Interviewer: Which surface of the target does this binder cover?

Designer: A helix and the loop following it, plus the edge of a neighbouring helix, on the divalent-cation tolerance protein CutA from Synechococcales. All structures and outcomes here are computed predictions, with nothing measured at the bench.

Interviewer: The target sequence is: MPMSTDLSLVLTTEADQSKAEALAEQLITGRLAACVTLMPVQSCYRWQGEIERSQEVQLIIKTSPQRLEQLLASLEAIHSYDTPEILHLAARAGAAYGAWALDALSSDDSSSDPAERPGSEHQAG

The 75-residue minibinder starts as: GEEPLSDQEFRFRAARYRVVLRFLRRRLGADDEDARRFEALLNIFLANPGTPENRRYYRQLKEFGEEVILRLNAQ

Structure prediction before any mutation:
């Protein structure tokens, strides 16, 4: 394994926990994300001359450069917001987590190999 | 019926679904039936920036785009 693995992080928000969970499940089931972290947040922004605040849920999506194009297109197509936050960053992952993440994105049916780890979604958070 | 999309709403949705079209054409091929149908729906939406019909065209585009993308993600 390389000492580090190239991943992509994608940031997007949803209006509430239910919508965020539904989106995360679709992305993981479709192998577009290895892990999605959900964080309740308050967003602060300028709107019509006023500073506005809204409650929403931040998704931090861990994926690979190879999955990024399909992930971004999927977010554009299925996101509940009409103008969703969609930001993506290059990231370098530690060797063990990166190897697990790439395997989680694979469509290979041998997913019972060492790369499969219980609880990684919780701990990888 | 419905109130037309604002100029800003129209521009943002247009940009959004151009991204989807580019992906569909690359993934499925430009001659693919789904890619061509999505492109046709997008072109109808783009031709109607200031009319009440643009909300109906947007809904048709959105619904088909979601259907195709979700089907691809399930494969």
């Amino acid at each position: 394994m390389p000492m580090s693995t190239d991943l992509s992080l994608v940031l997007t928000t949803e209006a509430d926990q239910s919508k965020a969970e539904a989106l995360a499940e679709q992305l993981i089931t479709g192998r577009l994300a290895a892990c999605v972290t959900l964080m309740p947040v308050q967003s602060c922004y300028r709107w019509q001359g006023e500073i506005e605040r809204s409650q929403e849920v931040q998704l931090i999506i861990k994926t690979s450069p190879q999955r990024l194009e399909q992930l971004l297109a999927s977010l554009e197509a299925i996101h509940s917001y009409d103008t969703p936050e969609i930001l993506h960053l290059a990231a370098r992952a530690g060797a063990a987590y990166g190897a697990w993440a790439l395997d989680a994105l694979s469509s290979d049916d041998s997913s019972s190999d060492p790369a499969e780890r219980p609880g990684s979604e919780h701990q990888a958070g | 019926g419905e109130e037309p999309l604002s100029d800003q709403e129209f521009r943002f949705r247009a940009a959004r679904y151009r991204v989807v079209l580019r992906f569909l054409r690359r993934r499925l091929g430009a001659d693919d039936e789904d890619a061509r149908r999505f492109e046709a729906l997008l072109n109808i939406f783009l031709a109607n920036p200031g009319t009440p019909e643009n909300r109906r065209y947007y809904r048709q585009l959105k619904e088909f785009g979601e259907e195709v993308i979700l089907r691809l993600n399930a494969q």

Each round alters the working design, the best so far. What does R16->Y do in the binder's first helix?

Designer: It ranks far lower. R16 hydrogen-bonds to the backbone of target E76, H79, Y81 and D82, forms a salt bridge with E76 and rests against P84. The variant cannot be placed reliably, probably because tyrosine lacks arginine's charge and spread of hydrogen-bond donors.

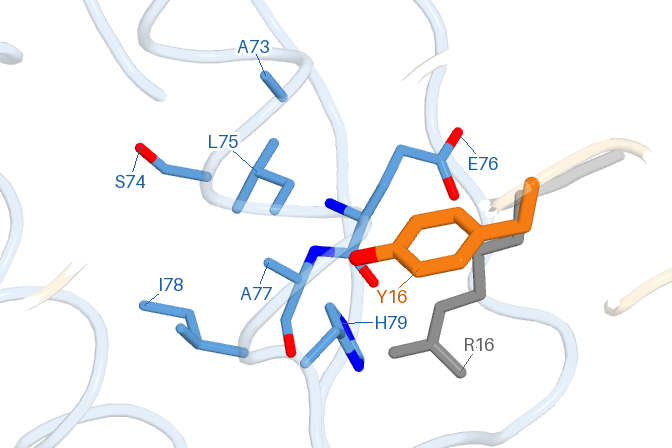
Binder R16->Y is overlaid on the earlier pose, with the old side chain gray, the new one orange and target residues A73 to H79 blue. Here and below, any dashes link polar atoms that lie close in one sampled model; the text goes by what most predictions agree on, which may be fewer bonds.

Interviewer: What about R16->N/Y58->F/E66->D?

Designer: Predicted binding is far weaker, and the pose is uncertain. Asparagine is probably too short for arginine's network. In the binder's third helix, phenylalanine lacks the hydroxyl Y58 offers target D82, and aspartate shortens a side chain that meets target I78. Their effects cannot be separated.

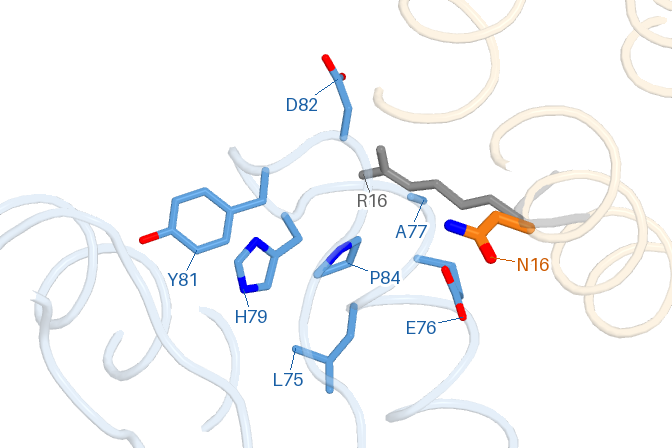
Binder R16->N is overlaid on the earlier pose near target E76, H79, Y81 and D82.

Interviewer: How does F23->S fare?

Designer: It ranks lower. The ring of F23, in the binder's first helix, lies across target E69, Q70 and A73, whereas serine only grazes Q70 and A73. Among other shifts, binder R27 loses its hydrogen bond to target Q70. This patch seems to favor a broad, nonpolar cover.

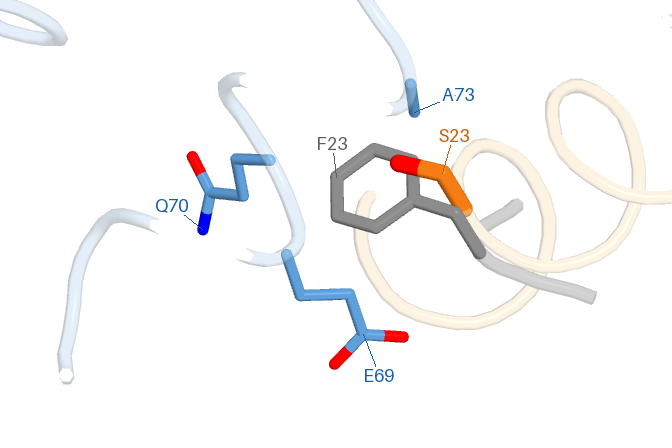
Binder F23->S is shown against target E69, Q70 and A73.

Interviewer: And E66->M/I69->M, in the third helix?

Designer: Predicted affinity increases, and both changes enter the working design. Binder M66 keeps the contact with target I78 without placing a charge beside that nonpolar residue. Binder I69 touches target S74 and A77, while M69 also reaches A73 and I78. Flexible, nonpolar chains may fit this helix better, though either change could account for the gain.

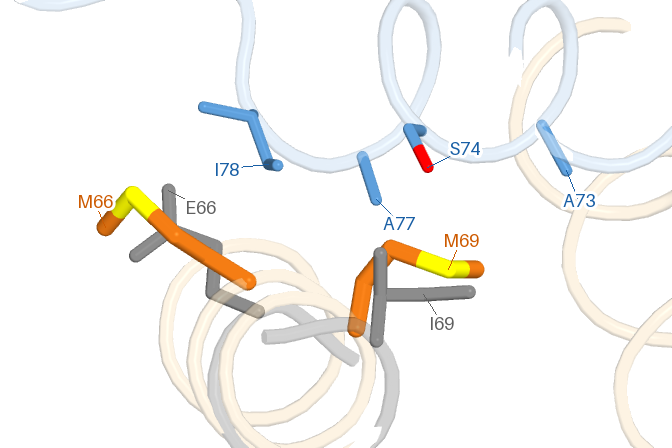
Binder E66->M/I69->M appears with target A73, S74, A77 and I78.

Interviewer: What comes of F23->Y/G65->A?

Designer: Predicted binding is weaker. Tyrosine covers target E69, Q70 and A73 just as phenylalanine does, and alanine, in the third helix, settles against target A77, which glycine hardly reaches. These contacts do not explain the decline.

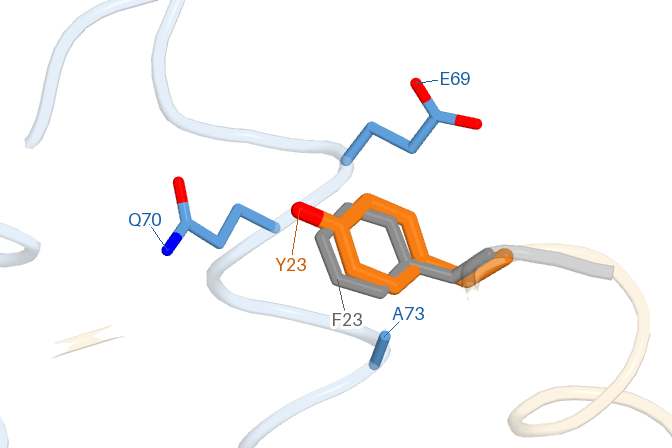
Binder F23->Y is drawn beside target E69, Q70 and A73.

Interviewer: What happens with N73->W, near the end of the third helix?

Designer: Predicted affinity decreases sharply. Binder N73 sits against target L32 and hydrogen-bonds to Q70 and S74. With tryptophan there is no dependable pose, which suggests that its large ring does not fit here.

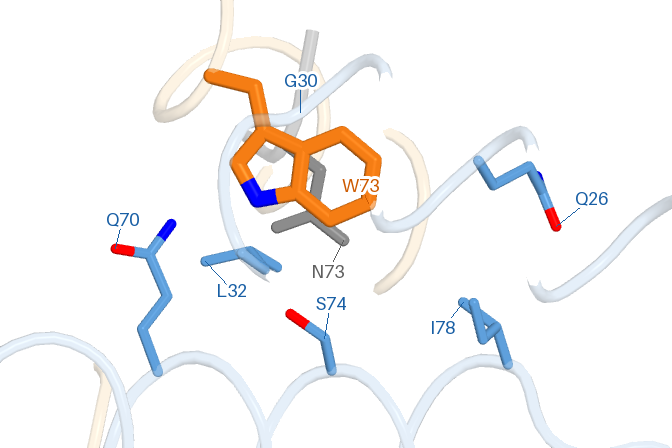
Binder N73->W is shown among target L32, Q70 and S74.

Interviewer: And M66->K/N73->I?

Designer: The ranking is essentially unchanged, so neither is kept. Lysine still meets target I78. Isoleucine gives up asparagine's hydrogen bonds and leans on target L32 and S74. Both changes could be neutral, or one could offset the other.

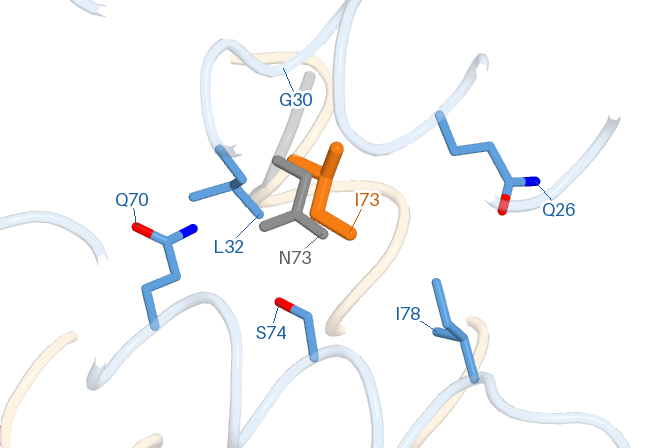
Binder N73->I appears with target L32, Q70, S74 and I78.

Interviewer: How about R11->E/L42->Y/N73->I?

Designer: This ranks higher, and all three join the working design. Isoleucine again trades hydrogen bonds for packing against target L32 and S74, and a branched hydrocarbon plausibly suits that leucine. Binder positions 11 and 42, in the first and second helices, have no consistent target contact before or after. They might act indirectly, so isoleucine cannot take sole credit.

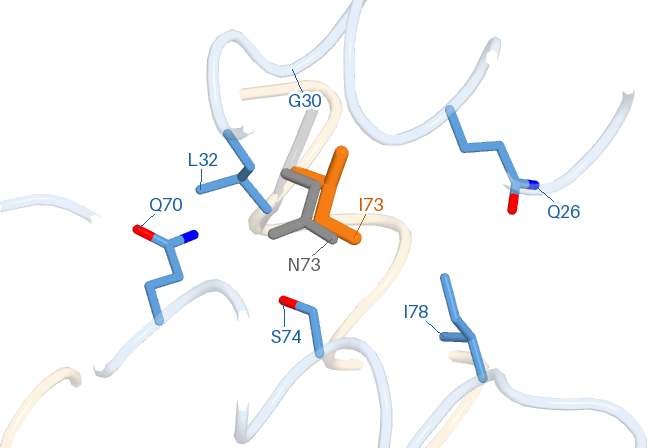
Binder N73->I is drawn near target G30, L32, Q70 and S74.

Interviewer: What does M66->V/I73->S do?

Designer: Predicted binding is much weaker. Valine still touches target I78, but serine only brushes the area around target L32 and S74 where isoleucine rests. Farther away, target D82 loses its hydrogen bond with binder Y58 and its salt bridge with binder K62, and the binder's negative E9 comes close to it. The binder may shift when these side chains shrink.

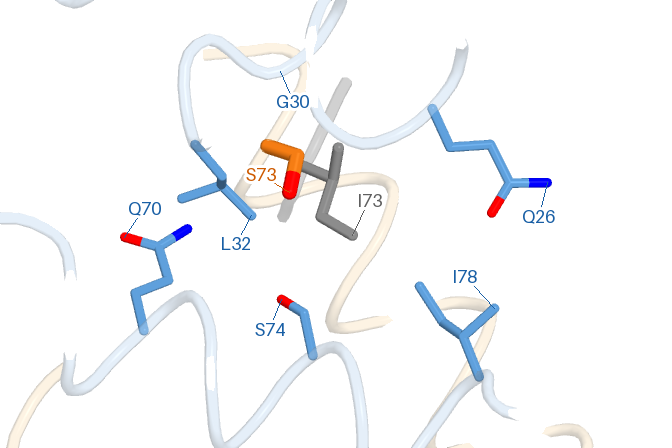
Binder I73->S is shown with target G30, L32, Q70 and S74.

Interviewer: And V20->P, in the first helix?

Designer: Predicted affinity holds about level, and valine stays. Valine contacts target E76 and A77, while proline keeps only E76. Binder V19 gains target A73, and binder I73 loses target S74. Proline usually strains a helix, and the contacts do not clearly explain this tolerance.

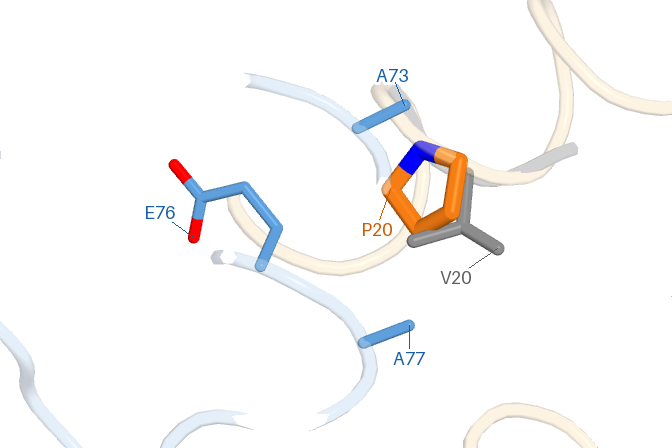
Binder V20->P appears opposite target A73, E76 and A77.

Interviewer: Where does D32->H/I73->L land?

Designer: It ranks lower. Binder position 32, in a loop, makes no lasting target contact either way. Leucine lies against target G30 and L32, where isoleucine meets L32 and S74. Side-chain shape may matter here, although the loop change could also contribute.

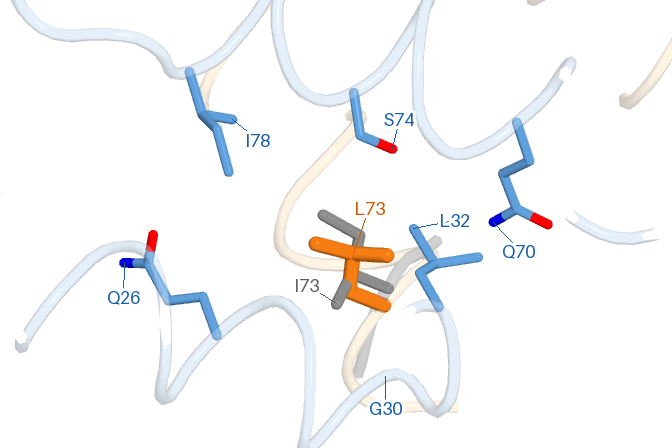
Binder I73->L is drawn with target G30, L32 and S74.

Interviewer: What about R13->E/Y17->A/F23->L, all in the first helix?

Designer: Predicted affinity decreases greatly, with no trustworthy placement of the binder. Its R13 forms a salt bridge with target D82, which glutamate would probably repel. Binder Y17 only skims target E76 and A77, while leucine replaces the ring covering target E69, Q70 and A73. The charge reversal is a plausible cause, but it is not isolated.

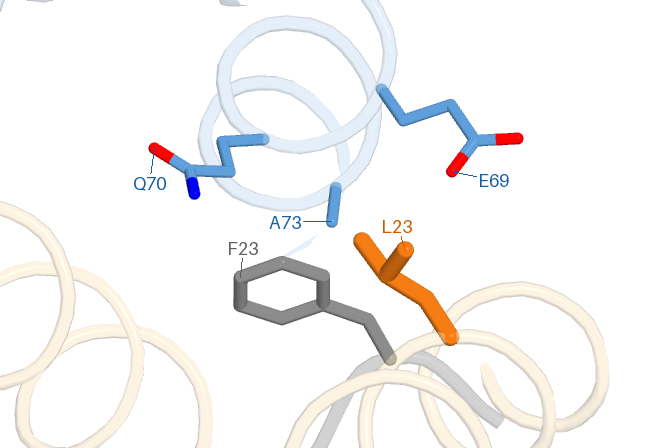
Binder F23->L is shown near target E69, Q70 and A73.

Interviewer: And Y57->A, in the third helix?

Designer: Predicted binding is stronger, and the working design takes the alanine. Neither side chain has a steady contact with the target, so the interface offers no explanation. An effect on how the binder's own helices settle is one possibility.

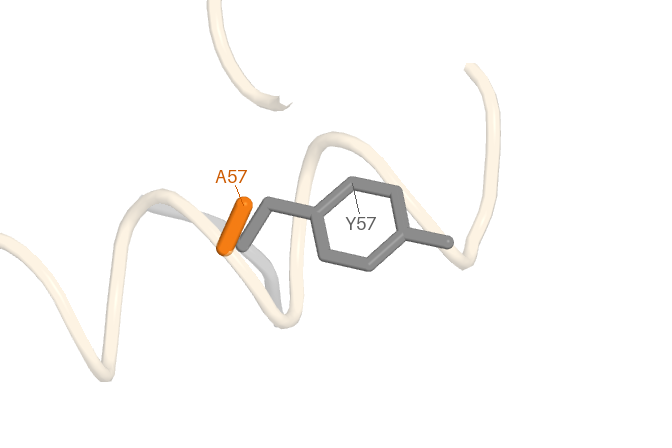
Binder Y57->A is shown with no target residue close enough to draw.

Interviewer: How does F12->V/F23->W/M69->S turn out?

Designer: It ranks much lower. In the binder's first helix, F12 covers target T83 and P84, whereas valine scarcely reaches T83. Binder M69 lies along target A73, S74 and A77, while serine only grazes A77 and I78. Tryptophan keeps target Q70 and A73 but exchanges E69 for S74. Lost packing at the shortened side chains is a likely contributor.

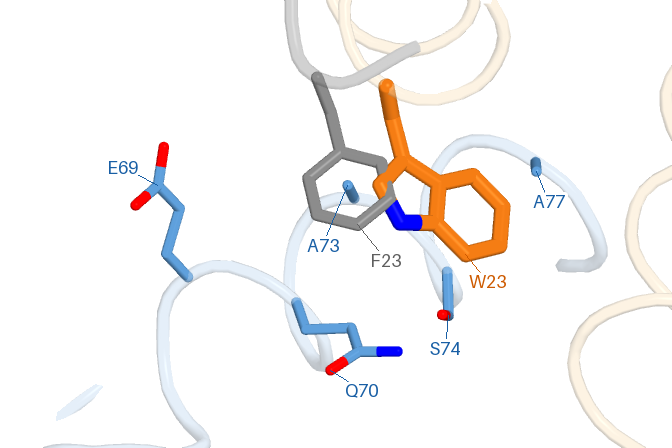
Binder F23->W appears against target E69, Q70, A73 and S74.

Interviewer: What follows from R16->A/L70->M?

Designer: Predicted binding is far weaker. Alanine still touches target E76, but arginine's backbone hydrogen bonds and salt bridge are gone. In the third helix, methionine meets target Q26 and I78 just as leucine does. That points toward the loss of binder R16, consistent with its other replacements.

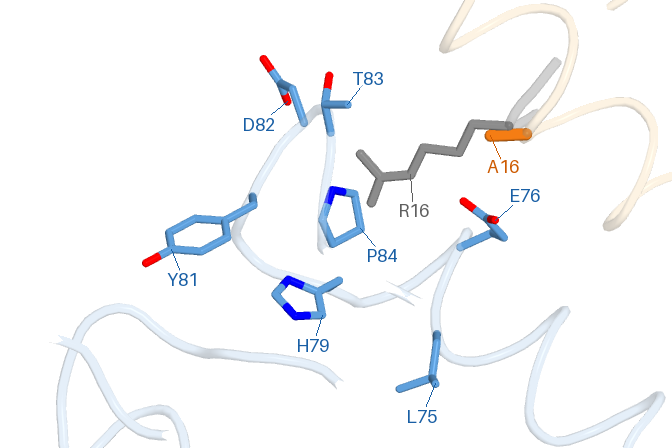
Binder R16->A is drawn with target E76, H79, Y81, D82 and P84.

Interviewer: And E9->M/Y58->W/I73->A?

Designer: Predicted affinity decreases steeply. Methionine, in the first helix, gains a contact with target D82 that glutamate lacks. However, tryptophan loses Y58's hydrogen bond to D82, and binder R16 and K62 lose their bonds to it too. Alanine keeps isoleucine's contact with target L32 and adds G30. Stripping D82 of polar partners may be the main cost, though no change is isolated.

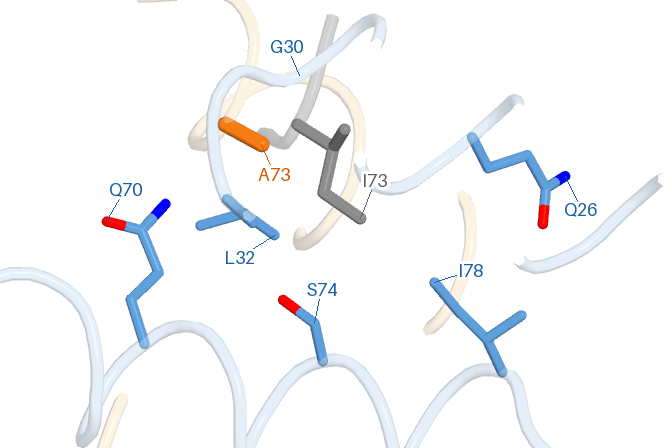
Binder I73->A is shown beside target G30, L32 and S74.

Interviewer: Which design is best overall?

Designer: The one carrying R11->E/L42->Y/Y57->A/E66->M/I69->M/N73->I, which ranks far higher than the start and has a confidently predicted interface.

Its sequence is: GEEPLSDQEFEFRAARYRVVLRFLRRRLGADDEDARRFEALYNIFLANPGTPENRRAYRQLKEFGMEVMLRLIAQ

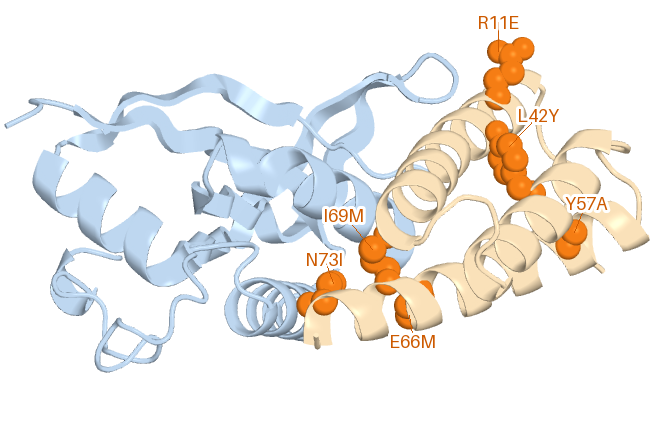
The final complex shows the target in pale blue and the binder in pale orange, with side chains that differ from the start as orange spheres.

Interviewer: So what does this target want from a binder?

Designer: The predictions favor arginine at binder position 16, bonding to the backbone where the target's helix turns into a loop and pairing with target E76. Every variant without it ranks far lower. They also favor positive charges and a hydroxyl around target D82, supplied by binder R13, K62 and Y58, with binder F12 covering target T83 and P84. That evidence comes from contacts and combined changes.

Along the target's helix, the preference is mostly nonpolar: phenylalanine at binder position 23, methionines at 66 and 69, and isoleucine at 73 facing target L32. Binder V19, V20 and L70 fill out the packing, and binder R26 pairs with target E69. Away from the interface, alanine is favored over tyrosine at binder position 57.

The predictions argue against serine at binder position 23 and tryptophan at 73. With less certainty, they also discourage very small side chains at binder positions 69 and 73, and negative charge near target D82.